Side-chain swaps in a nanobody against a Burkholderiales anti-anti-sigma factor

The target is an anti-anti-sigma factor from Burkholderiales, or possibly one domain of it.

Target sequence: MLILPATITSREARDTQRMLSSALQQEAKAPGEAEVTVDASGLQRFDSAALAVLLECQRLAKAWGKGFVVRHAPSKLSDLARLYGVDTLLMPVAEPAPERVA

Starting nanobody, numbered sequentially along the chain: QVQLVESGGGVVQTGDSLMLSCTVSGHISNNYRIGWFRQTPRKQREFVAAIFWFGDITIYGNSVKGRFTVSRDNAKNMVYLRMNSLKPEDTAVYFCAVSPVVSVRQVGPENYDYWGQGTQVTVSS

Here is the predicted structure of the unmutated complex.
Amino acid sequence: MLILPATITSREARDTQRMLSSALQQEAKAPGEAEVTVDASGLQRFDSAALAVLLECQRLAKAWGKGFVVRHAPSKLSDLARLYGVDTLLMPVAEPAPERVA
Amino acid sequence: QVQLVESGGGVVQTGDSLMLSCTVSGHISNNYRIGWFRQTPRKQREFVAAIFWFGDITIYGNSVKGRFTVSRDNAKNMVYLRMNSLKPEDTAVYFCAVSPVVSVRQVGPENYDYWGQGTQVTVSS
């Protein structure tokens, strides 16, 4: 599981991407997990650059044969992802409880 | 630069509880994890617990899981380690440290940039 930093704006994006890509590579080497989870509960300040960072992480996870999901995204980030049409790619609707989907 | 100061160590008896504090001072702008480590004289530093300064993620070492609780108070710039059901094996110097790592893995001491001076905890039988 990866943890987002508190601030991801255009000023932080390149360094944040490099740091997350390195950590993502370590997560992808870990056996037994089909998905890489990114926890966004600590994210406080961001712009559209945060989506660009997350999209690149999703691409890398896919390239390494792993799924990718962002959890606990602030509502403003989820709204921004929806506006750009990437919400289902980054933040798939929580899988419903299997028994209750029916 | 970040400075860390531990406090709250002391001598207690088996089964007692003790709370350690870590005062975090200096500029902490982003992206950090505060960890607790402990060390006995002939051994390497052992990971105890960690908490992220933002968000709700905590990490515990196997030897302390269920007995120790890490918490924080961002307004006071404090991280706490509450140690319950203490055993003689918990006797060590306890350190807090800060890390820029954005993962719940890589908990070893080589991933931490700044360290406190340590506080002694002694658990007598």
């Amino acid at each position: 599981m990866l943890i987002l930093p508190a601030t991801i704006t255009s000023r932080e994006a390149r360094d944040t991407q490099r740091m997350l890509s390195s950590a993502l590579q370590q997560e992808a080497k870990a056996p037994g997990e089909a998905e890489v989870t990114v926890d966004a509960s600590g994210l406080q300040r961001f712009d559209s650059a945060a989506l660009a960072v997350l999209l690149e992480c999703q691409r890398l996870a896919k390239a390494w044969g792993k799924g990718f999901v962002v959890r606990h995204a602030p509502s403003k980030l989820s709204d921004l992802a929806r506006l750009y049409g990437v919400d289902t790619l980054l933040m798939p609707v929580a899988e419903p409880a299997p028994e209750r989907v029916a | 630069q970040v400075q860390l100061v531990e406090s709250g160590g002391g001598v207690v008896q088996t089964g007692d509880s003790l709370m350690l504090s870590c005062t975090v001072s200096g500029h902490i702008s982003n992206n950090y994890r505060i960890g607790w480590f402990r060390q006995t004289p002939r051994k390497q530093r052992e990971f105890v617990a960690a908490i992220f300064w933002f968000g709700d993620i905590t990490i515990y070492g196997n030897s302390v899981k269920g007995r120790f609780t890490v918490s924080r108070d961002n307004a006071k710039n404090m991280v706490y380690l509450r140690m319950n059901s203490l055993k003689p094996e918990d006797t060590a110097v306890y350190f807090c440290a800060v890390s820029p790592v954005v993962s719940v893995r890589q908990v070893g001491p080589e991933n931490y940039d700044y360290w406190g001076q340590g506080t002694q905890v002694t658990v007598s039988s």

All structures here are modeled, and every verdict on binding is a prediction drawn from them rather than a measurement.

The first design carries F52L in the binder's CDR2, and the predicted call is much weaker binding than for its parent, the best design so far. F52 rests against the target's I3, whereas the leucine version cannot be placed on the target with confidence. Leucine is also hydrophobic, so the loss suggests that the ring's size or flat shape matters. The parent stays.

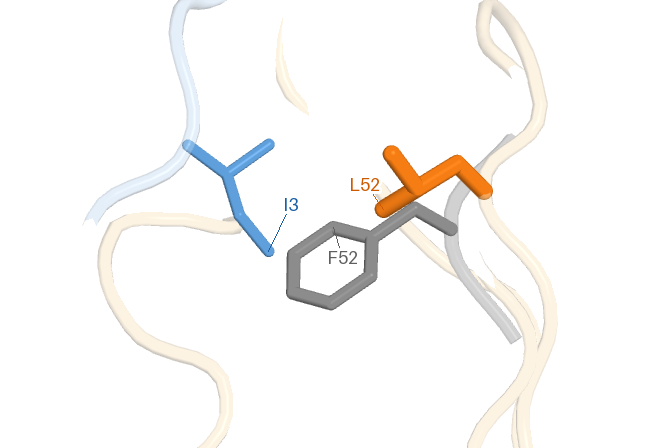
F52L beside the target's I3, with the old side chain gray, the new one orange and target residues blue. Throughout, dashed lines are the polar contacts of just the one model drawn; a bond that most other predictions lack is treated as absent in the text.

Introducing N30W, D56S and R105Y is predicted to lower binding sharply, and the swaps are dropped. In the parent, N30 in CDR1 has no steady partner and D56 in CDR2 grazes the target's S41, while R105 in CDR3 forms salt bridges with the target's E27 and E33. The new design has no reliable pose. Losing the positive charge is a plausible cause, though the swaps cannot be judged separately.

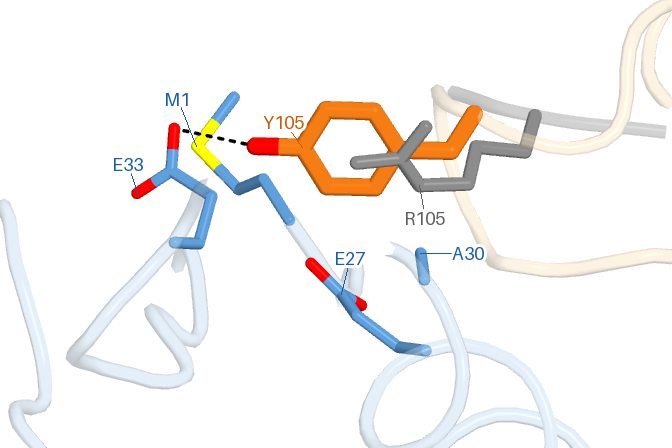
R105Y with the target's M1, E27, A30 and E33.

Together, N31P, V102S and R105H render the binder far less potent in the model, so the parent stands. N31 in CDR1 lies against the target's P5. V102 in CDR3 pairs its backbone with the target's I3 and covers M19 and L20 on a target helix. Serine is a polar substitute for that greasy contact, and histidine is mostly uncharged. Either could contribute, but the resulting complex is too uncertain to tell.

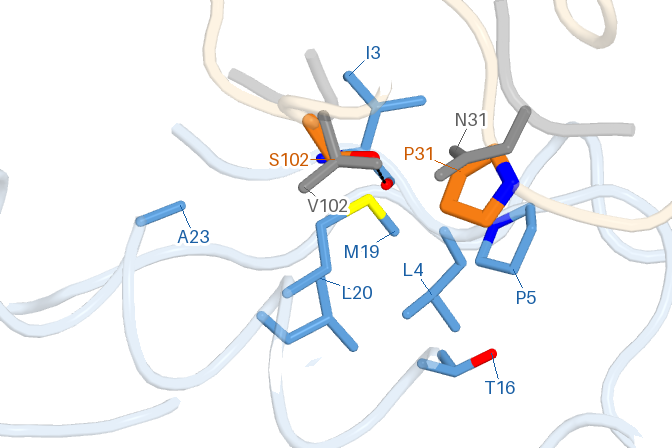
V102S and N31P with the target's I3, P5, M19 and L20.

In a word, the prediction for N30D, N31D and I57G is worse, and by a wide margin. I57 in CDR2 spans the target's M1, I3 and D39, and glycine has no side chain to fill that space. The aspartates also bring negative charge toward a site that already holds acidic residues. No dependable pose emerges to distinguish these explanations, and none of the swaps is kept.

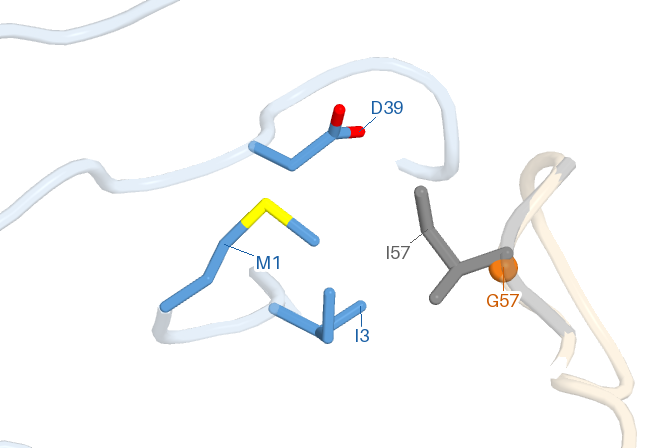
I57G, overlaid on the parent's pose, with the target's M1, I3 and D39.

The binder is next changed by N31V, F54T and S103R. What follows is a large predicted impairment, leaving the parent in place. F54 in CDR2 lies over the target's A6, G42 and Q44, and S103 in CDR3 hydrogen-bonds to the target's E27. Arginine might seem a good partner for that glutamate, but any benefit is hidden in a design that also loses the ring and N31's amide, and has no trustworthy pose.

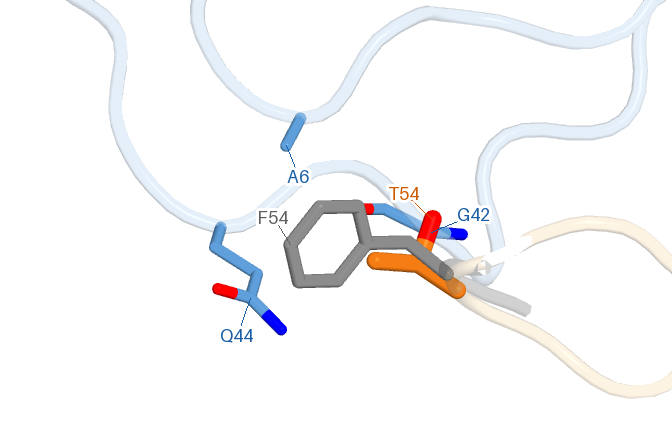
F54T, overlaid on the parent's pose, with the target's A6, G42 and Q44.

Following N30L, V102Y and R105Y, predicted binding is greatly reduced, and these swaps are also set aside. Tyrosine may be too bulky where valine meets the target's M19 and L20, and at binder position 105 it cannot form a salt bridge. With no credible pose, both explanations remain conjecture.

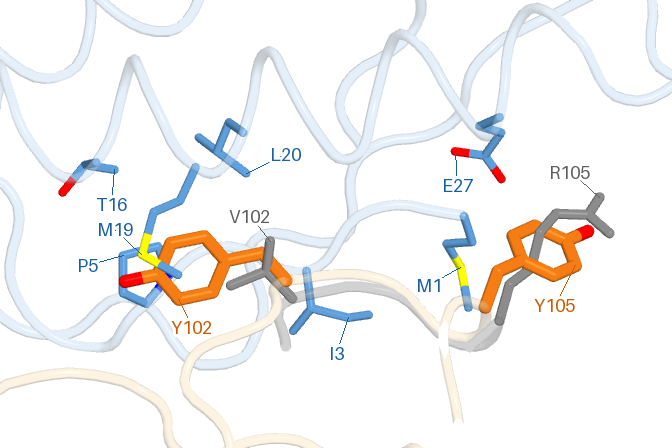
V102Y and R105Y with the target's I3, M19, L20 and E27.

For P100R in CDR3, the predicted call is improved binding, and this design becomes the parent. Proline and arginine alike only brush the target's M19, while the binder's N31 gains contact with the target's A6. The direct contacts do not explain the gain. Removing proline's backbone constraint may let the loops settle differently.

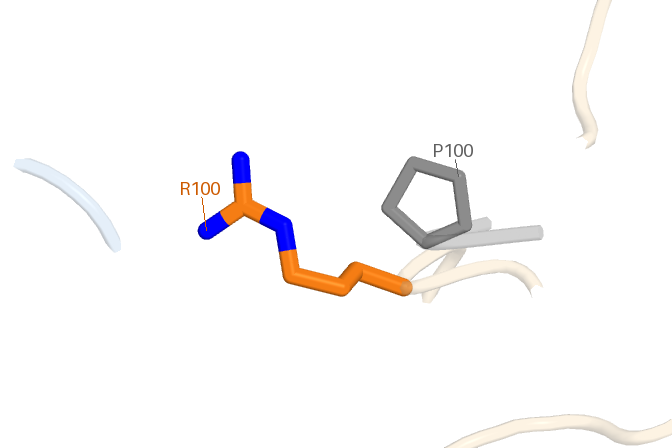
P100R, with no target residue close enough to be drawn.

Introducing V104P and Q106S in CDR3 is expected to lower binding steeply, so the parent is retained. V104 packs against the target's M1 and I3 and shares a backbone hydrogen bond with M1, whereas Q106 hardly reaches the target's Q26. Proline lacks a backbone NH and could disrupt such pairing. That makes it the likelier culprit, although it is not tested alone and the new pose is unresolved.

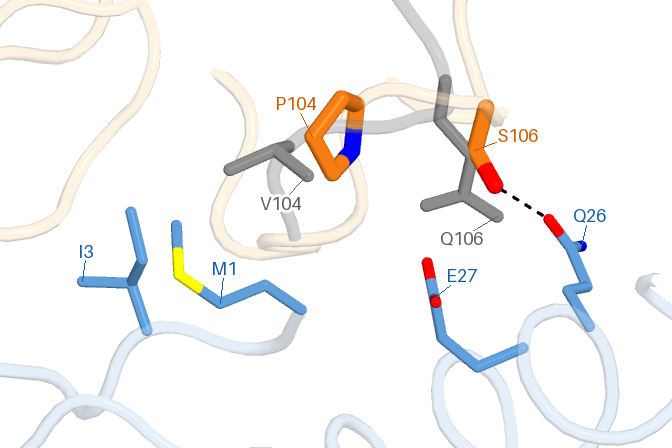
V104P and Q106S with the target's M1, I3, Q26 and E27.

The pair N30R and R105T renders the binder much less potent by prediction and is discarded. In the current parent, N30 hydrogen-bonds to the backbone of the target's A6, and R105 pairs with the target's E27. Threonine is short and neutral, and an arginine in CDR1 is unlikely to replace that salt bridge. The model finds no convincing placement.

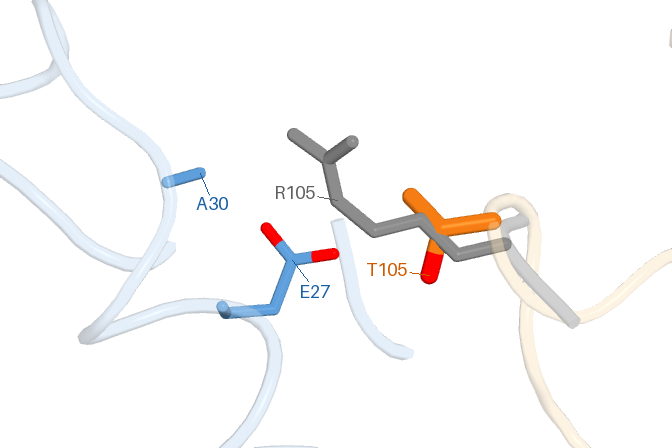
R105T, overlaid on the parent's pose, with the target's E27 and A30.

Summed up briefly, N31V, G55H and Q106Y are predicted to be far worse, and the parent is unchanged. N31 now hydrogen-bonds to the backbone of the target's L4, which a valine side chain cannot do. G55 in CDR2 skims the target's S41 and G42, where histidine may crowd the loop. The pose is again uncertain, and blame cannot be assigned.

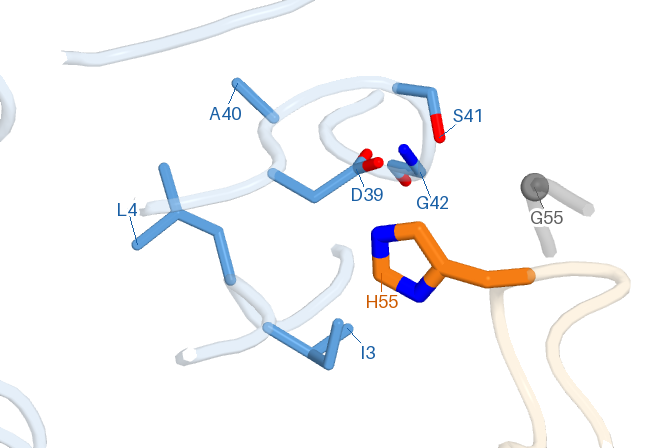
G55H with the target's I3, D39, S41 and G42.

The binder is changed by N31Y alone. The predicted result is severe impairment, and asparagine stays. In the parent it fits against the target's P5 and A6 while bonding to the L4 backbone. The tyrosine design has no well-defined pose, suggesting that this spot suits a compact polar group better than a large ring.

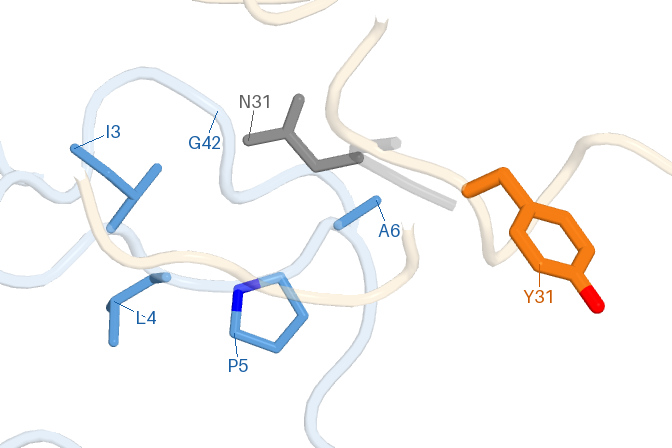
N31Y, overlaid on the parent's pose, with the target's L4, P5 and A6.

Following G55S, predicted binding is enhanced, giving a new parent. Serine keeps glycine's light touch on the target's S41 and G42 and just reaches I3. Meanwhile, the binder's N31 loses its bond to L4 and its packing on A6, and the binder's F54 leaves Q44. These contacts do not account for the improvement, though serine may steady the CDR2 turn while adding little bulk.

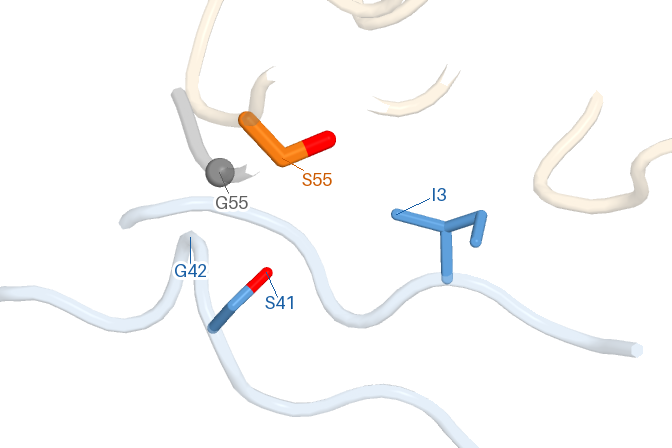
G55S with the target's I3, S41 and G42.

For I57E with V102I, the predicted call is greatly weakened binding, and neither is adopted. Here the new contacts can be read. I102 preserves valine's backbone bond to the target's I3 and its packing on M19 and L20. E57 still meets the target's M1 and I3, but puts a negative charge near D39. Repulsion is the most likely explanation, although a cost from the larger I102 cannot be excluded.

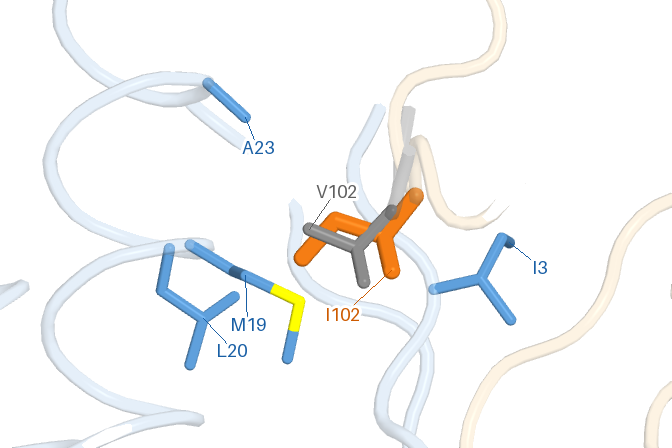
V102I with the target's I3, M19, L20 and A23.

Introducing F54Y and S99A is predicted to raise binding, and both pass into the parent. Tyrosine sits on the target's A6 as phenylalanine does, and CDR3 position 99 has no steady target contact before or after. The gains appear elsewhere: the binder's N30 packs against A6, and its Q106 hydrogen-bonds to the target's Q26. The effect may be indirect, and neither swap can claim it alone.

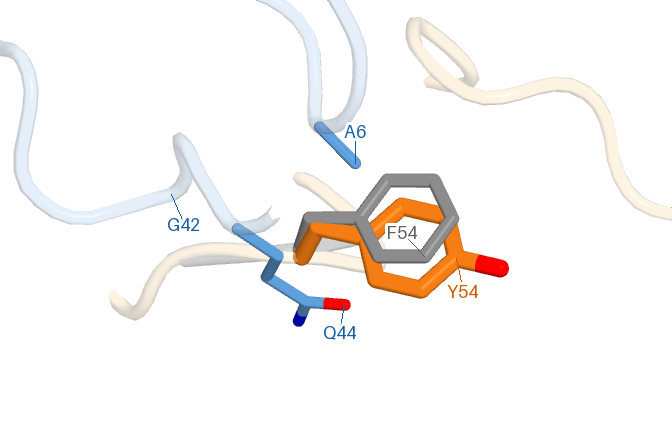
F54Y with the target's A6, G42 and Q44.

The combination Y54F, R100E and V104T renders the binder more potent in the model and becomes the parent. The restored F54 still covers the target's A6. R100 has by now formed a salt bridge with the target's D15, whereas E100 has no steady partner, so that bridge appears dispensable. T104 retains valine's backbone pairing and packing, and adds a hydrogen bond to the backbone of the target's M1. The binder's N30 also trades a bond to the A6 backbone for one to T7. Threonine's valine-like shape and added hydroxyl offer an attractive explanation, but its share is not isolated.

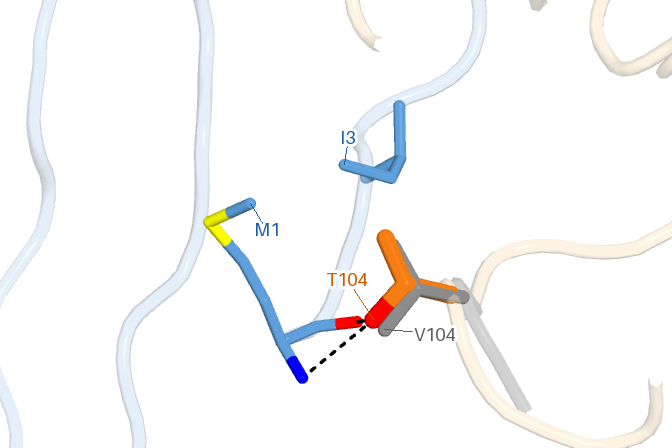
V104T with the target's M1 and I3.

In a word, V102A is predicted to be worse, and valine is kept. Alanine preserves the backbone bond to the target's I3 and still touches M19, but no longer reaches L20. The binder's N30 rearranges its contacts along the target's P5, A6 and T7 without making up the difference. Valine's branches probably matter because they fill the space against the helix.

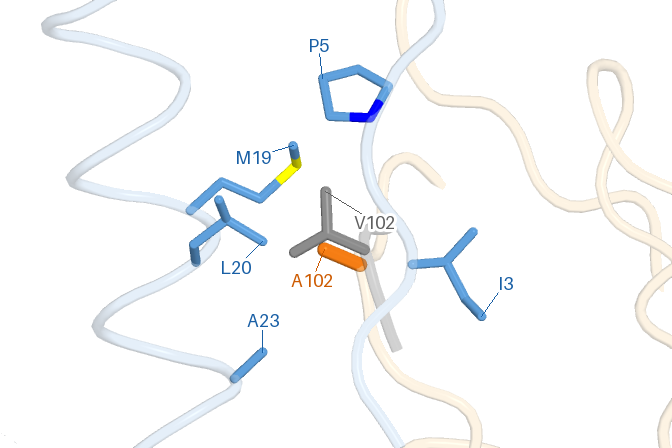
V102A with the target's I3, M19, L20 and A23.

The binder is changed by S55H and R105L. A large predicted impairment follows, and the parent remains. Histidine adds bulk where serine grazes the target's I3, S41 and G42, and leucine removes the charge that pairs with the target's E27. Without a reliable pose, the two effects cannot be separated.

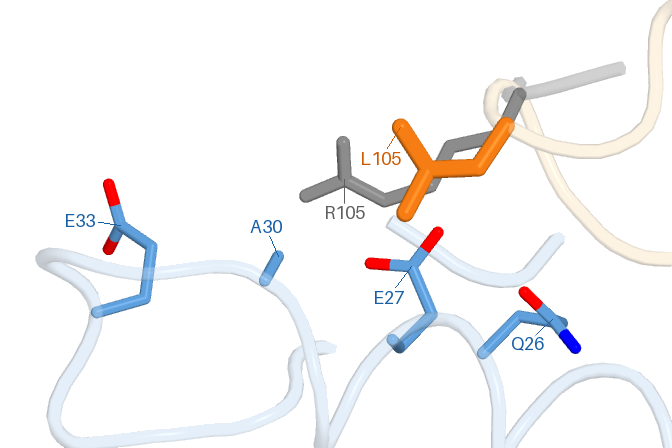
R105L with the target's Q26, E27, A30 and E33.

The best design overall is the one produced by Y54F, R100E and V104T. It differs from the start by G55S, S99A, P100E and V104T, has a confidently modeled interface, and is predicted to bind far better.

Final sequence: QVQLVESGGGVVQTGDSLMLSCTVSGHISNNYRIGWFRQTPRKQREFVAAIFWFSDITIYGNSVKGRFTVSRDNAKNMVYLRMNSLKPEDTAVYFCAVAEVVSTRQVGPENYDYWGQGTQVTVSS

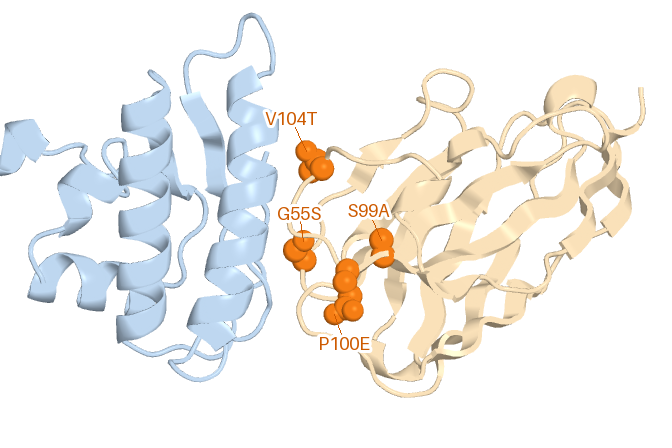
The final complex, with the target pale blue, the binder pale orange and side chains that differ from the start as orange spheres.

The predictions favor a binder that grips the target's N-terminal segment and the neighboring helix. Binder positions 102 and 104 pair their backbones with the target's I3 and M1. Valine suits 102, where it reaches both M19 and L20, and threonine suits 104, where it both packs and hydrogen-bonds. The binder's F52 and I57 provide hydrophobic cover for I3, and an aromatic ring at 54 rests on A6. Asparagines at 30 and 31 follow the target's P5 to T7, and R105 supplies a positive charge for E27. At the margins, the models favor a small serine at 55 and accept either charge at 100.

The clearest things to avoid are leucine at 52, tyrosine at 31 and alanine at 102, each unfavorable on its own. The predictions also weigh against replacing R105, placing an acid at 57 beside the target's D39, or putting proline at 104 or histidine at 55, although that evidence comes only from combined swaps.